Mutating an antibody Fv against bacterial ribosomal protein uL23

The binder, an antibody Fv, covers a surface of the large ribosomal subunit protein uL23 that runs from a helix near the N-terminus, along a short strand and loop, to the C-terminal tail. Charged and hydrophobic side chains lie close together there. All structures and binding effects described here are model predictions, not experimental findings.

Target: MEARDVILRPVVTESSMADIDDKRYTFDVDTRATKTQIKSAIEEIFDVKVIKLNVMNVKGHLKRQGRYSGYTKKRRKAIVTLSADSKEIKLFNEE

Starting Fv: VH: QVQLKQSGPGLVQPSQSLSITCTVSGFSLTSYDVHWVRQSPGKGLEWLGVISYSGSTSYNTPFTSRLSINKDNSKSQVFFKMNSLQSNDTAIYYCARGPLFRELGFYYWGQGTLVTVSA VL: DILLTQSPVILSVSPGERVSFSCRASQSIDVELHWYQQRTNGSPRLLIKYAKILASGIPSRFSGSGSGTDFTLSINSVESEDIADYYCQQGYDTPATFGAGTKLELK

Predicted structure:
């Protein structure tokens, strides 16, 4: 699985933006990605050093009414913490 | 600098096909996704679909049966084809580059291609 | 599909005034709301990404705020070059959707 298939997008919320000051970044990642794949993908894409990685799955509930079903949006999120001497991740310098 | 240049405007008769070429510069099609958006008086701005850096496509549901997006990475060209046009398909069609990530944002836009479907 | 409702349809202001544009989403989209400017005969131009982050090259008189369902674009001192249509767009879920726009005109 290529690094860019593992790391889908940055999670941009008030909470996640505040964490950047502590070199913590949150991403949506492929639901099948392992911690090793996520760490390697972040380090490859951004040329940074990850020292801590937390991964969480956001559950969806299957709800059936008649012949259709609705799910809450499924996400796998990764919170990466960079080493103190690592480069910062520039989330919005895509130009 | 990033640019997306589109092939010129067209008159299309009902039930015929539309083809637009988007030629890009300042970035590689192997690195970025290219989206298609149209703008019409009836429905305003509508997202039509995307071709990813890897060549995978995703189409907005109403267009899945008649829209095809392809690309040639070596020529820096993206090809938009839509079949079975009707008068309500009259619109300005845009190609637009997304960000590096897989997300629905349109950071750079082509100049637009006016397509008129005769009544 | 996520519906975006922009209000008002038309804003008429004098140069130098502060103006605000409203966009409401039919469900929470966190901060995944982007703003575009479109001048007459022009293509859309990204102004604000993720509700409040200024795009490259955009003057600091533009700002954005909001999260969840209610979002605001502001121009703190309108200039003549700001006469345009303004659109919000959600990137939270496919398909991407746009508001119907707000026209800014000078009195």
């Amino acid at each position: 699985m290529e690094a860019r298939d593992v790391i889908l997008r940055p999670v941009v919320t008030e909470s996640s933006m505040a964490d950047i000051d502590d070199k913590r970044y949150t991403f949506d990642v492929d639901t099948r990605a392992t911690k090793t794949q996520i760490k390697s993908a972040i380090e490859e894409i951004f040329d940074v050093k990850v020292i801590k990685l937390n991964v969480m799955n956001v559950k969806g509930h299957l709800k059936r009414q008649g012949r259709y079903s609705g799910y809450t949006k499924k996400r796998r999120k990764a919170i990466v913490t960079l080493s103190a001497d690592s480069k910062e991740i520039k989330l919005f310098n895509e130009e | 600098q990033v640019q997306l240049k589109q092939s010129g405007p067209g008159l299309v008769q009902p039930s015929q096909s539309l083809s637009i070429t988007c030629t890009v510069s300042g970035f590689s099609l192997t690195s970025y996704d290219v989206h298609w958006v149209r703008q019409s008086p009836g429905k305003g701005l509508e997202w039509l679909g995307v071709i990813s850096y890897s060549g995978s496509t995703s189409y907005n549901t109403p267009f899945t049966s008649r829209l095809s997006i392809n690309k040639d990475n070596s020529k820096s060209q993206v090809f938009f084809k839509m079949n079975s046009l009707q008068s309500n398909d009259t619109a300005i069609y845009y190609c637009a580059r997304g960000p590096l990530f897989r997300e629905l944002g349109f950071y750079y836009w082509g100049q637009g291609t006016l397509v008129t479907v005769s009544a | 599909d996520i519906l975006l409702t922009q209000s008002p349809v038309i804003l008429s202001v004098s140069p130098g005034e502060r103006v605000s544009f409203s966009c409401r989403a039919s469900q929470s989209i966190d901060v995944e709301l982007h703003w575009y400017q479109q001048r007459t005969n022009g293509s859309p131009r990204l102004l604000i990404k993720y509700a409040k982050i200024l795009a490259s090259g955009i003057p600091s008189r533009f700002s954005g705020s909001g999260s969840g369902t209610d979002f605001t674009l502001s121009i703190n001192s309108v200039e003549s070059e700001d006469i345009a249509d303004y659109y919000c767009q959600q990137g939270y879920d496919t398909p991407a959707t746009f508001g119907a726009g707000t026209k800014l005109e000078l009195k």

H: marks the binder's heavy chain and L: its light chain, each numbered sequentially; residues without a prefix belong to the target. Each design is made from the running best and compared with it.

Design 1. H:Tyr53His changes a CDR-H2 residue that lies against Arg4 and hydrogen-bonds to Asp5. H:Phe101Leu changes a CDR-H3 ring resting on Arg9, Pro10 and Phe46. For this pair, the model expects binding to rise, and both mutations are carried forward. The histidine keeps only the Arg4 contact, while the leucine meets Ile7, Arg9, Pro10 and Phe27. Leucine may fit this largely hydrophobic patch better, though neither mutation is tested alone.

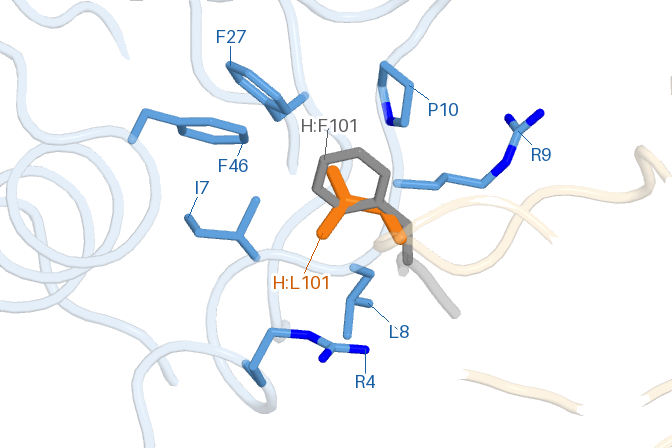
H:Phe101Leu beside Ile7, Arg9, Pro10 and Phe27, with the old side chain gray, the new one orange and target residues blue. Only one of the repeated predictions is pictured each time, with dashes for its possible hydrogen bonds; some don't hold up in repeat predictions, and the text doesn't count them.

Design 2. L:Lys52Asn and L:Ile53Trp alter CDR-L2, where both old residues touch Met17 and the isoleucine also touches Phe92. If they are made, the binder is predicted to bind worse. The asparagine has no steady contact and the tryptophan keeps only Phe92, so uncovering Met17 is a likely cost.

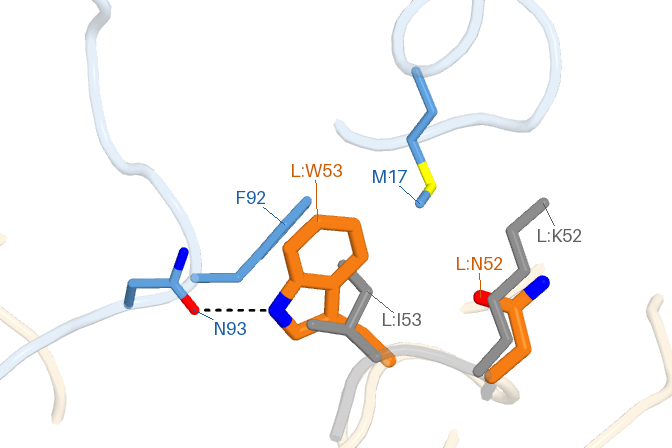
L:Lys52Asn and L:Ile53Trp near Met17 and Phe92.

Design 3. H:Tyr108Lys replaces a CDR-H3 hydrogen bond to the Glu94 backbone, and L:Glu32Val removes a CDR-L1 salt bridge with Arg9. With these in place, the binder is predicted to outperform the running best, and both are kept. The lysine only grazes Glu94 and the valine Val12, but H:Leu101 gains Phe46 and H:Arg102 makes a backbone hydrogen bond to Arg9. Neighbors may settle better, and added positive charge may suit the acidic tail.

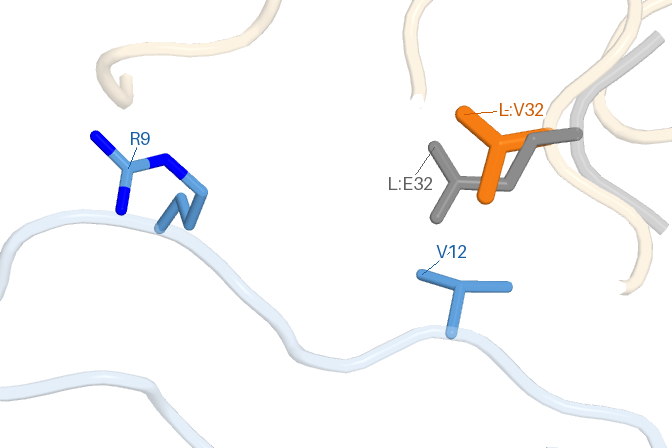
L:Glu32Val near Arg9 and Val12.

Design 4. H:Tyr107Met changes a CDR-H3 ring lying on Glu94. L:Lys49Asp changes a framework lysine that lies against Phe92, bonds to its backbone and forms a salt bridge with Glu94. The model expects binding to fall sharply. The binder shifts, both new residues meet Asn93 instead, and H:Arg102 loses Leu8. Reversing the charge beside Glu94 probably contributes.

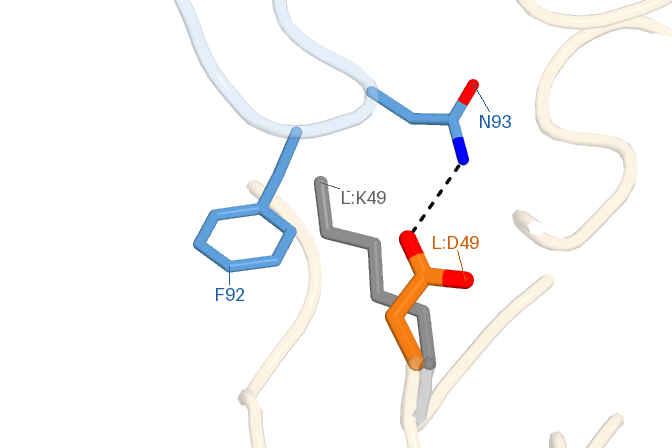
L:Lys49Asp near Phe92 and Asn93, with the two binders overlaid.

Design 5. H:Glu103Ile replaces a CDR-H3 residue resting on Pro10, and L:Ser56His a CDR-L2 residue with a backbone hydrogen bond to Glu94. If both are made, predicted binding is far worse. Both contacts persist, although H:Arg102 no longer packs against Leu8. The contacts do not explain so large a drop.

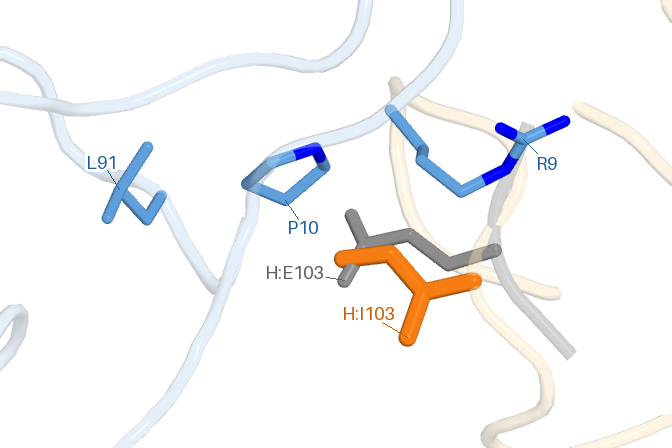
H:Glu103Ile near Arg9, Pro10 and Leu91.

Design 6. L:Ala55Glu and L:Ser56Asp put acids in CDR-L2, where the alanine brushes Glu94 and the serine bonds to it. With these in place, the binder is expected to underperform the running best. The glutamate finds no steady partner, the aspartate only grazes Asn93, and H:Arg97 and L:Lys49 lose their bonds to Glu94. Together, the acids may repel the tail.

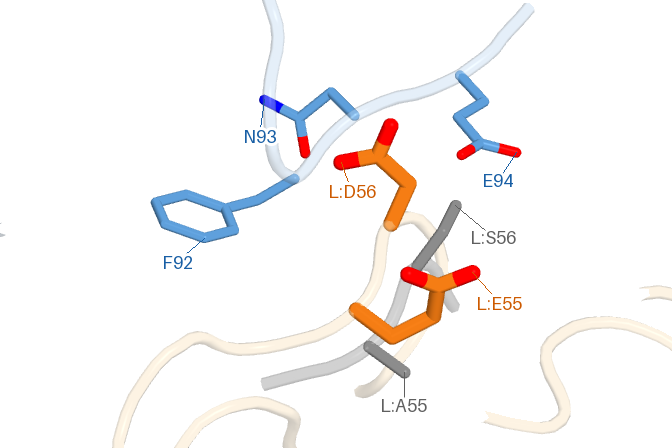
L:Ala55Glu and L:Ser56Asp near Asn93 and Glu94.

Design 7. H:Arg97His changes a CDR-H3 residue bonded to the Glu94 backbone, and H:Leu101Ser changes the leucine nestled among Ile7, Arg9, Pro10, Phe27 and Phe46. The model expects binding to fall steeply. It cannot place the binder with confidence, so new contacts are unknown. Serine plausibly leaves the patch unfilled, and histidine lacks arginine's reach.

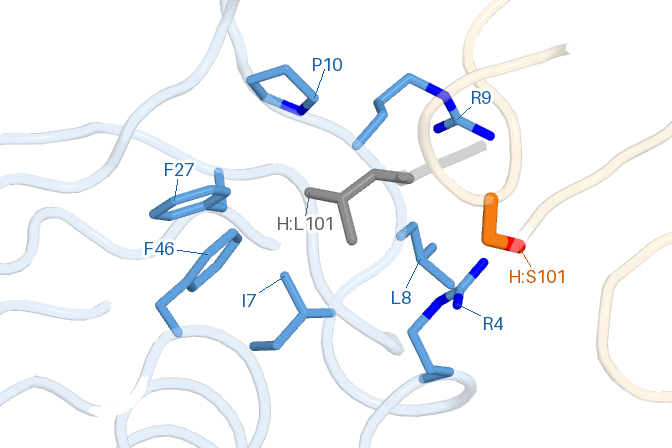
H:Leu101Ser overlaid on the earlier complex, near Ile7, Pro10, Phe27 and Phe46.

Design 8. H:Leu101Ile gives the residue in that patch a different branching, while H:Tyr107Gln removes the ring on Glu94. If both are made, the binder is predicted to bind much worse. No reliable placement emerges. Branching next to the backbone may fit poorly, but the lost ring could matter as much.

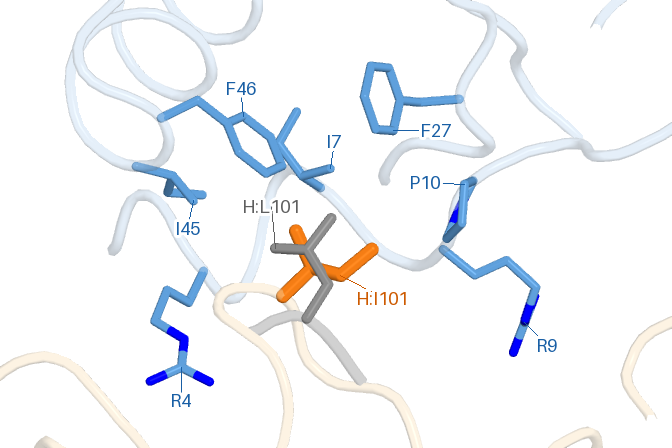
H:Leu101Ile near Ile7, Pro10, Phe27 and Phe46.

Design 9. H:Tyr32Leu changes a CDR-H1 residue hydrogen-bonded to the Glu95 backbone. H:Leu100Thr changes a CDR-H3 residue in light contact with Arg4, Ile45 and Phe46. With this pair, the binder is predicted to trail the running best. The threonine brushes Arg4, Phe46 and Asn93, while the new leucine has no steady contact. Losing the tyrosine's bond to the tail is a plausible cause.

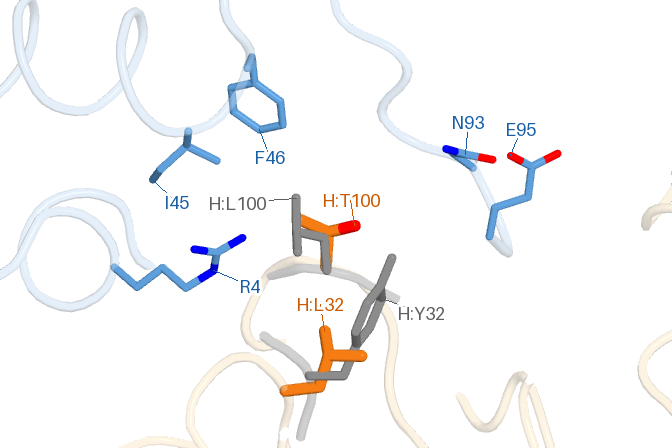
H:Tyr32Leu and H:Leu100Thr near Arg4, Phe46, Asn93 and Glu95.

Design 10. H:Leu101Thr shortens the side chain in the hydrophobic patch, and L:Tyr50Leu replaces a CDR-L2 ring touching Val12 and Phe92. The model expects a large fall in binding. The threonine retains only Arg9 and Pro10, and L:Leu50 touches Pro10 and Val12 but not Phe92. Both sites give up packing on aromatic residues, which probably accounts for the fall.

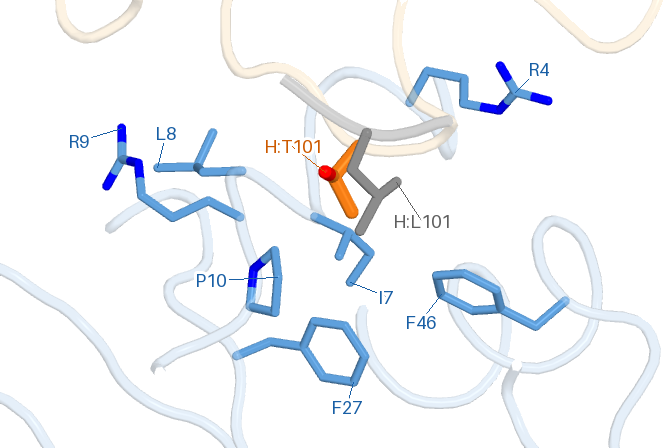
H:Leu101Thr near Ile7, Arg9, Pro10, Phe27 and Phe46.

Design 11. H:Tyr32Thr removes the tyrosine bonded to Glu95. H:Arg102Pro replaces a CDR-H3 arginine that pairs backbone to backbone with Leu8, hydrogen-bonds to Arg4 and Arg9, and forms a salt bridge with Asp5. If both are made, expected binding is far worse. The threonine has no lasting contact, and the proline merely skims Leu8 and Arg9. Proline lacks a backbone NH, which likely helps undo the pairing with the strand.

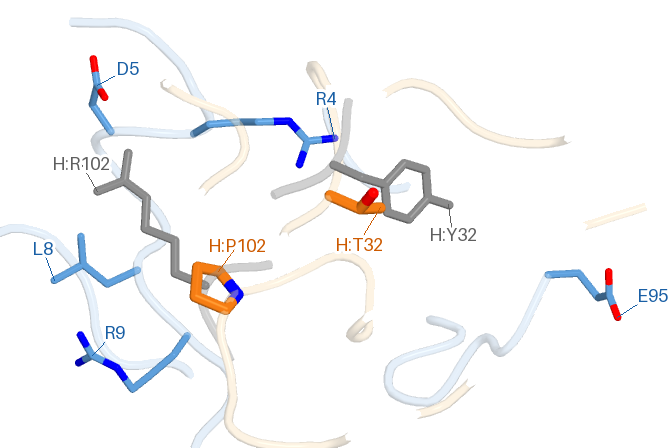
H:Arg102Pro and H:Tyr32Thr near Asp5, Leu8, Arg9 and Glu95.

Design 12. H:Glu103Pro changes the residue on Pro10, and L:Ile53Val trims the one on Met17 and Phe92. With these in place, the binder is predicted to fall far behind the running best. Its position on the target becomes uncertain. Proline may distort CDR-H3, and valine may be too short to span both partners.

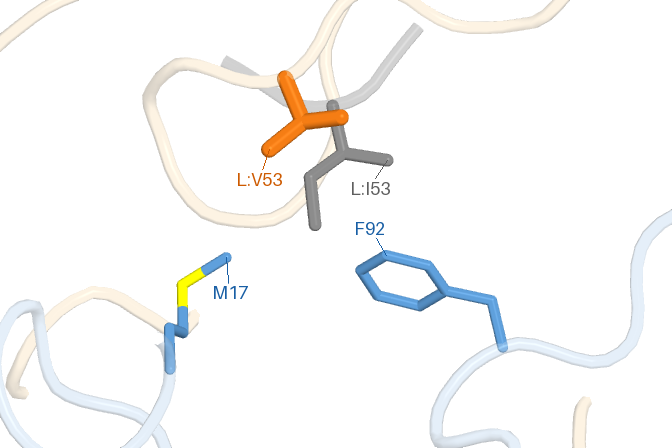
L:Ile53Val near Met17 and Phe92.

Design 13. H:Asp33Lys reverses a CDR-H1 charge that has no steady target contact, and L:Tyr50Gln replaces the ring on Val12 and Phe92. The model expects binding to drop greatly. The binder moves, the lysine finds no stable partner, and the glutamine only brushes Arg9 and Pro10. H:Leu101 also leaves Pro10. The ring may help hold the binder in position, though the charge reversal could contribute.

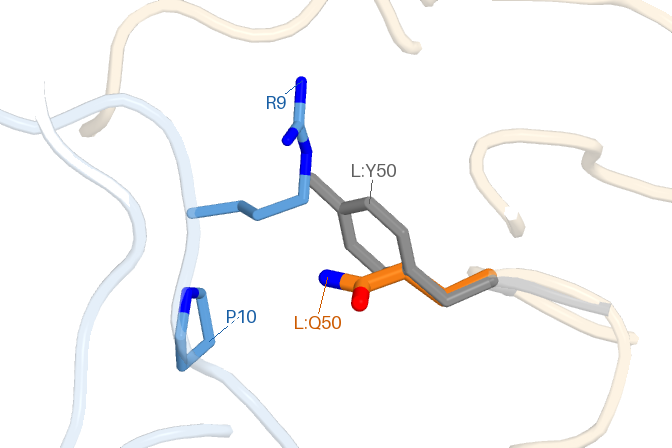
L:Tyr50Gln near Arg9 and Pro10, with the two binders overlaid.

Design 14. H:Arg97Lys changes the residue bonded to the Glu94 backbone, and L:Asp30Glu lengthens a CDR-L1 residue resting on Thr13. If both are made, the model predicts weaker binding. The glutamate forms a salt bridge with Arg75, but the lysine hardly reaches Glu94, and CDR-H3 loses contacts along Leu8 to Pro10. The new bridge apparently does not repay these losses.

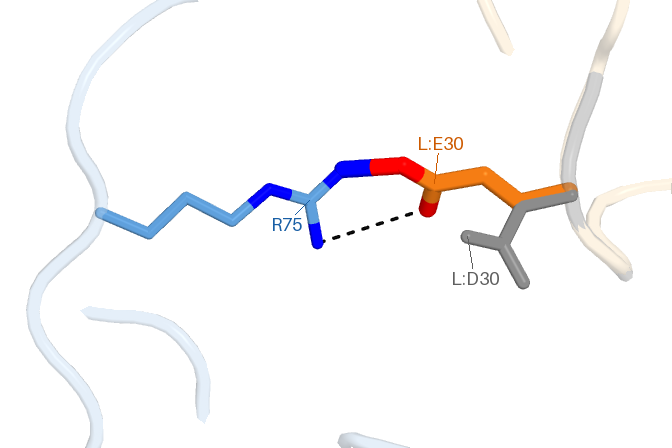
L:Asp30Glu near Arg75, with the two binders overlaid.

Design 15. H:Glu103Gln neutralizes the residue on Pro10, and L:Ser56Asp adds an acid where serine bonds to Glu94. With these in place, the binder is predicted to beat the running best, and both are carried forward. The glutamine keeps Pro10, adds Phe92 and hydrogen-bonds to the Leu91 backbone, plausibly because its amide can donate a hydrogen. The aspartate keeps the Glu94 bond despite their like charges, and H:Tyr32 now bonds to Asn93. Since L:Ser56Asp also appears in design 6, its effect may depend on its partner mutation.

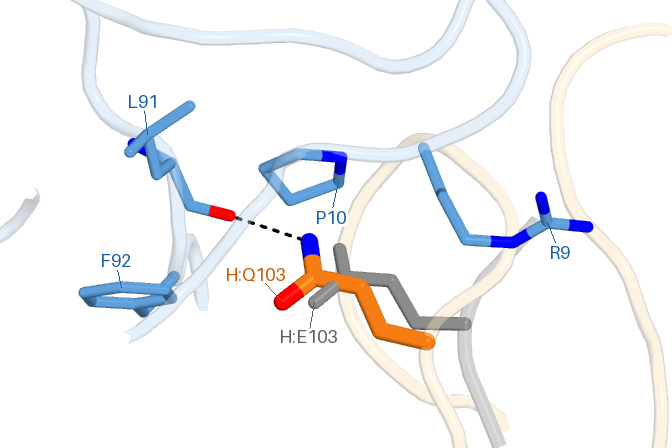
H:Glu103Gln near Pro10, Leu91 and Phe92.

Design 16. H:Ser54Thr changes a CDR-H2 residue with no steady contact, and H:Leu101Phe returns the original ring to the hydrophobic patch. The model expects binding to fall. The threonine stays clear of the target, while the phenylalanine adds Leu8 but loses Phe27, and H:Arg102 loses its backbone pairing with Leu8. The larger ring may crowd the loop.

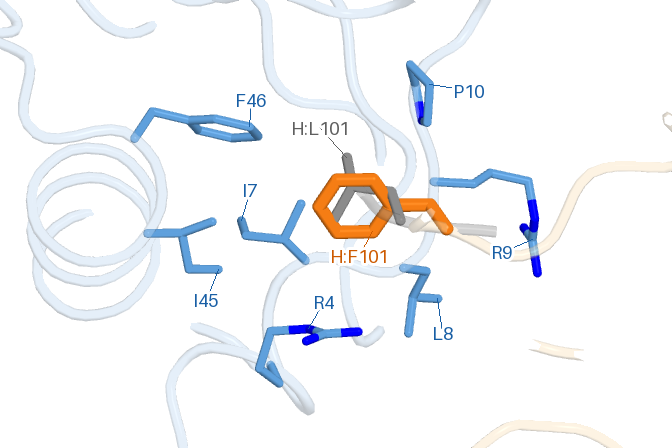
H:Leu101Phe near Ile7, Leu8, Pro10 and Phe46.

Design 17. H:Tyr32Ile removes the hydroxyl bonded to Asn93, and L:Tyr50Arg puts a charge where the ring meets Val12 and Phe92. If both are made, predicted binding is much worse. The model settles on no dependable arrangement. Isoleucine cannot make the tyrosine's bond, and arginine probably suits those hydrophobic neighbors poorly.

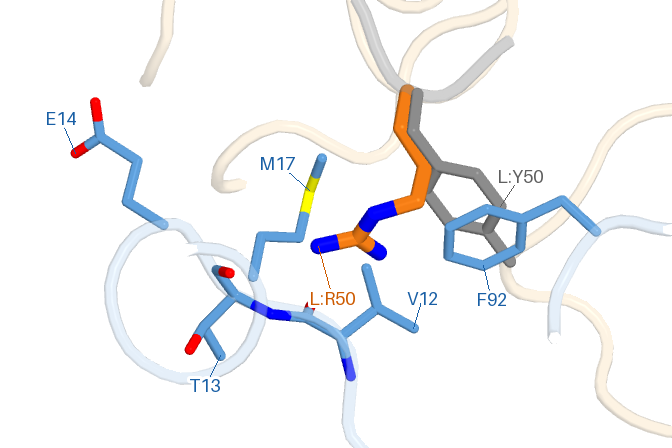
L:Tyr50Arg overlaid on the earlier complex, near Val12, Met17 and Phe92.

Design 15 is the overall best, with a confidently modelled interface and far better predicted binding than the start. It carries H:Tyr53His, H:Phe101Leu, H:Glu103Gln, H:Tyr108Lys, L:Glu32Val and L:Ser56Asp.

Final Fv: VH: QVQLKQSGPGLVQPSQSLSITCTVSGFSLTSYDVHWVRQSPGKGLEWLGVISHSGSTSYNTPFTSRLSINKDNSKSQVFFKMNSLQSNDTAIYYCARGPLLRQLGFYKWGQGTLVTVSA VL: DILLTQSPVILSVSPGERVSFSCRASQSIDVVLHWYQQRTNGSPRLLIKYAKILADGIPSRFSGSGSGTDFTLSINSVESEDIADYYCQQGYDTPATFGAGTKLELK

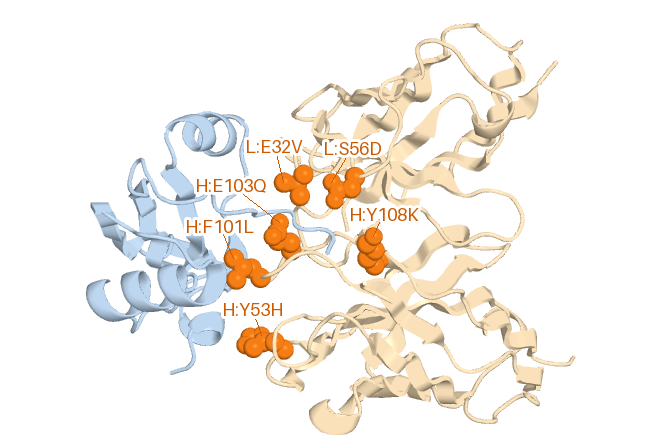
The final complex, with the target pale blue, the binder pale orange and side chains that differ from the start as orange spheres.

Because mutations come in pairs, the preferences at single positions are inferences. On the target's strand, the predictions favor leucine at H:101, filling the patch around Ile7, Pro10, Phe27 and Phe46, and arginine at H:102, whose backbone pairs with Leu8. Glutamine at H:103 links Pro10 to the tail. Around Phe92, they favor tyrosine at L:50, which also covers Val12, and isoleucine at L:53, which also covers Met17.

The acidic tail appears to want hydrogen-bond donors and positive charge: H:Tyr32, H:Arg97, L:Lys49 and H:Lys108, which ends up in a salt bridge with Glu95, with the H:Tyr107 ring lying alongside. The predictions argue against proline at H:102 or H:103, smaller, beta-branched or aromatic replacements at H:101, loss of the contacting tyrosines at H:32, H:107 and L:50, and an acid at L:49 or acids at both L:55 and L:56.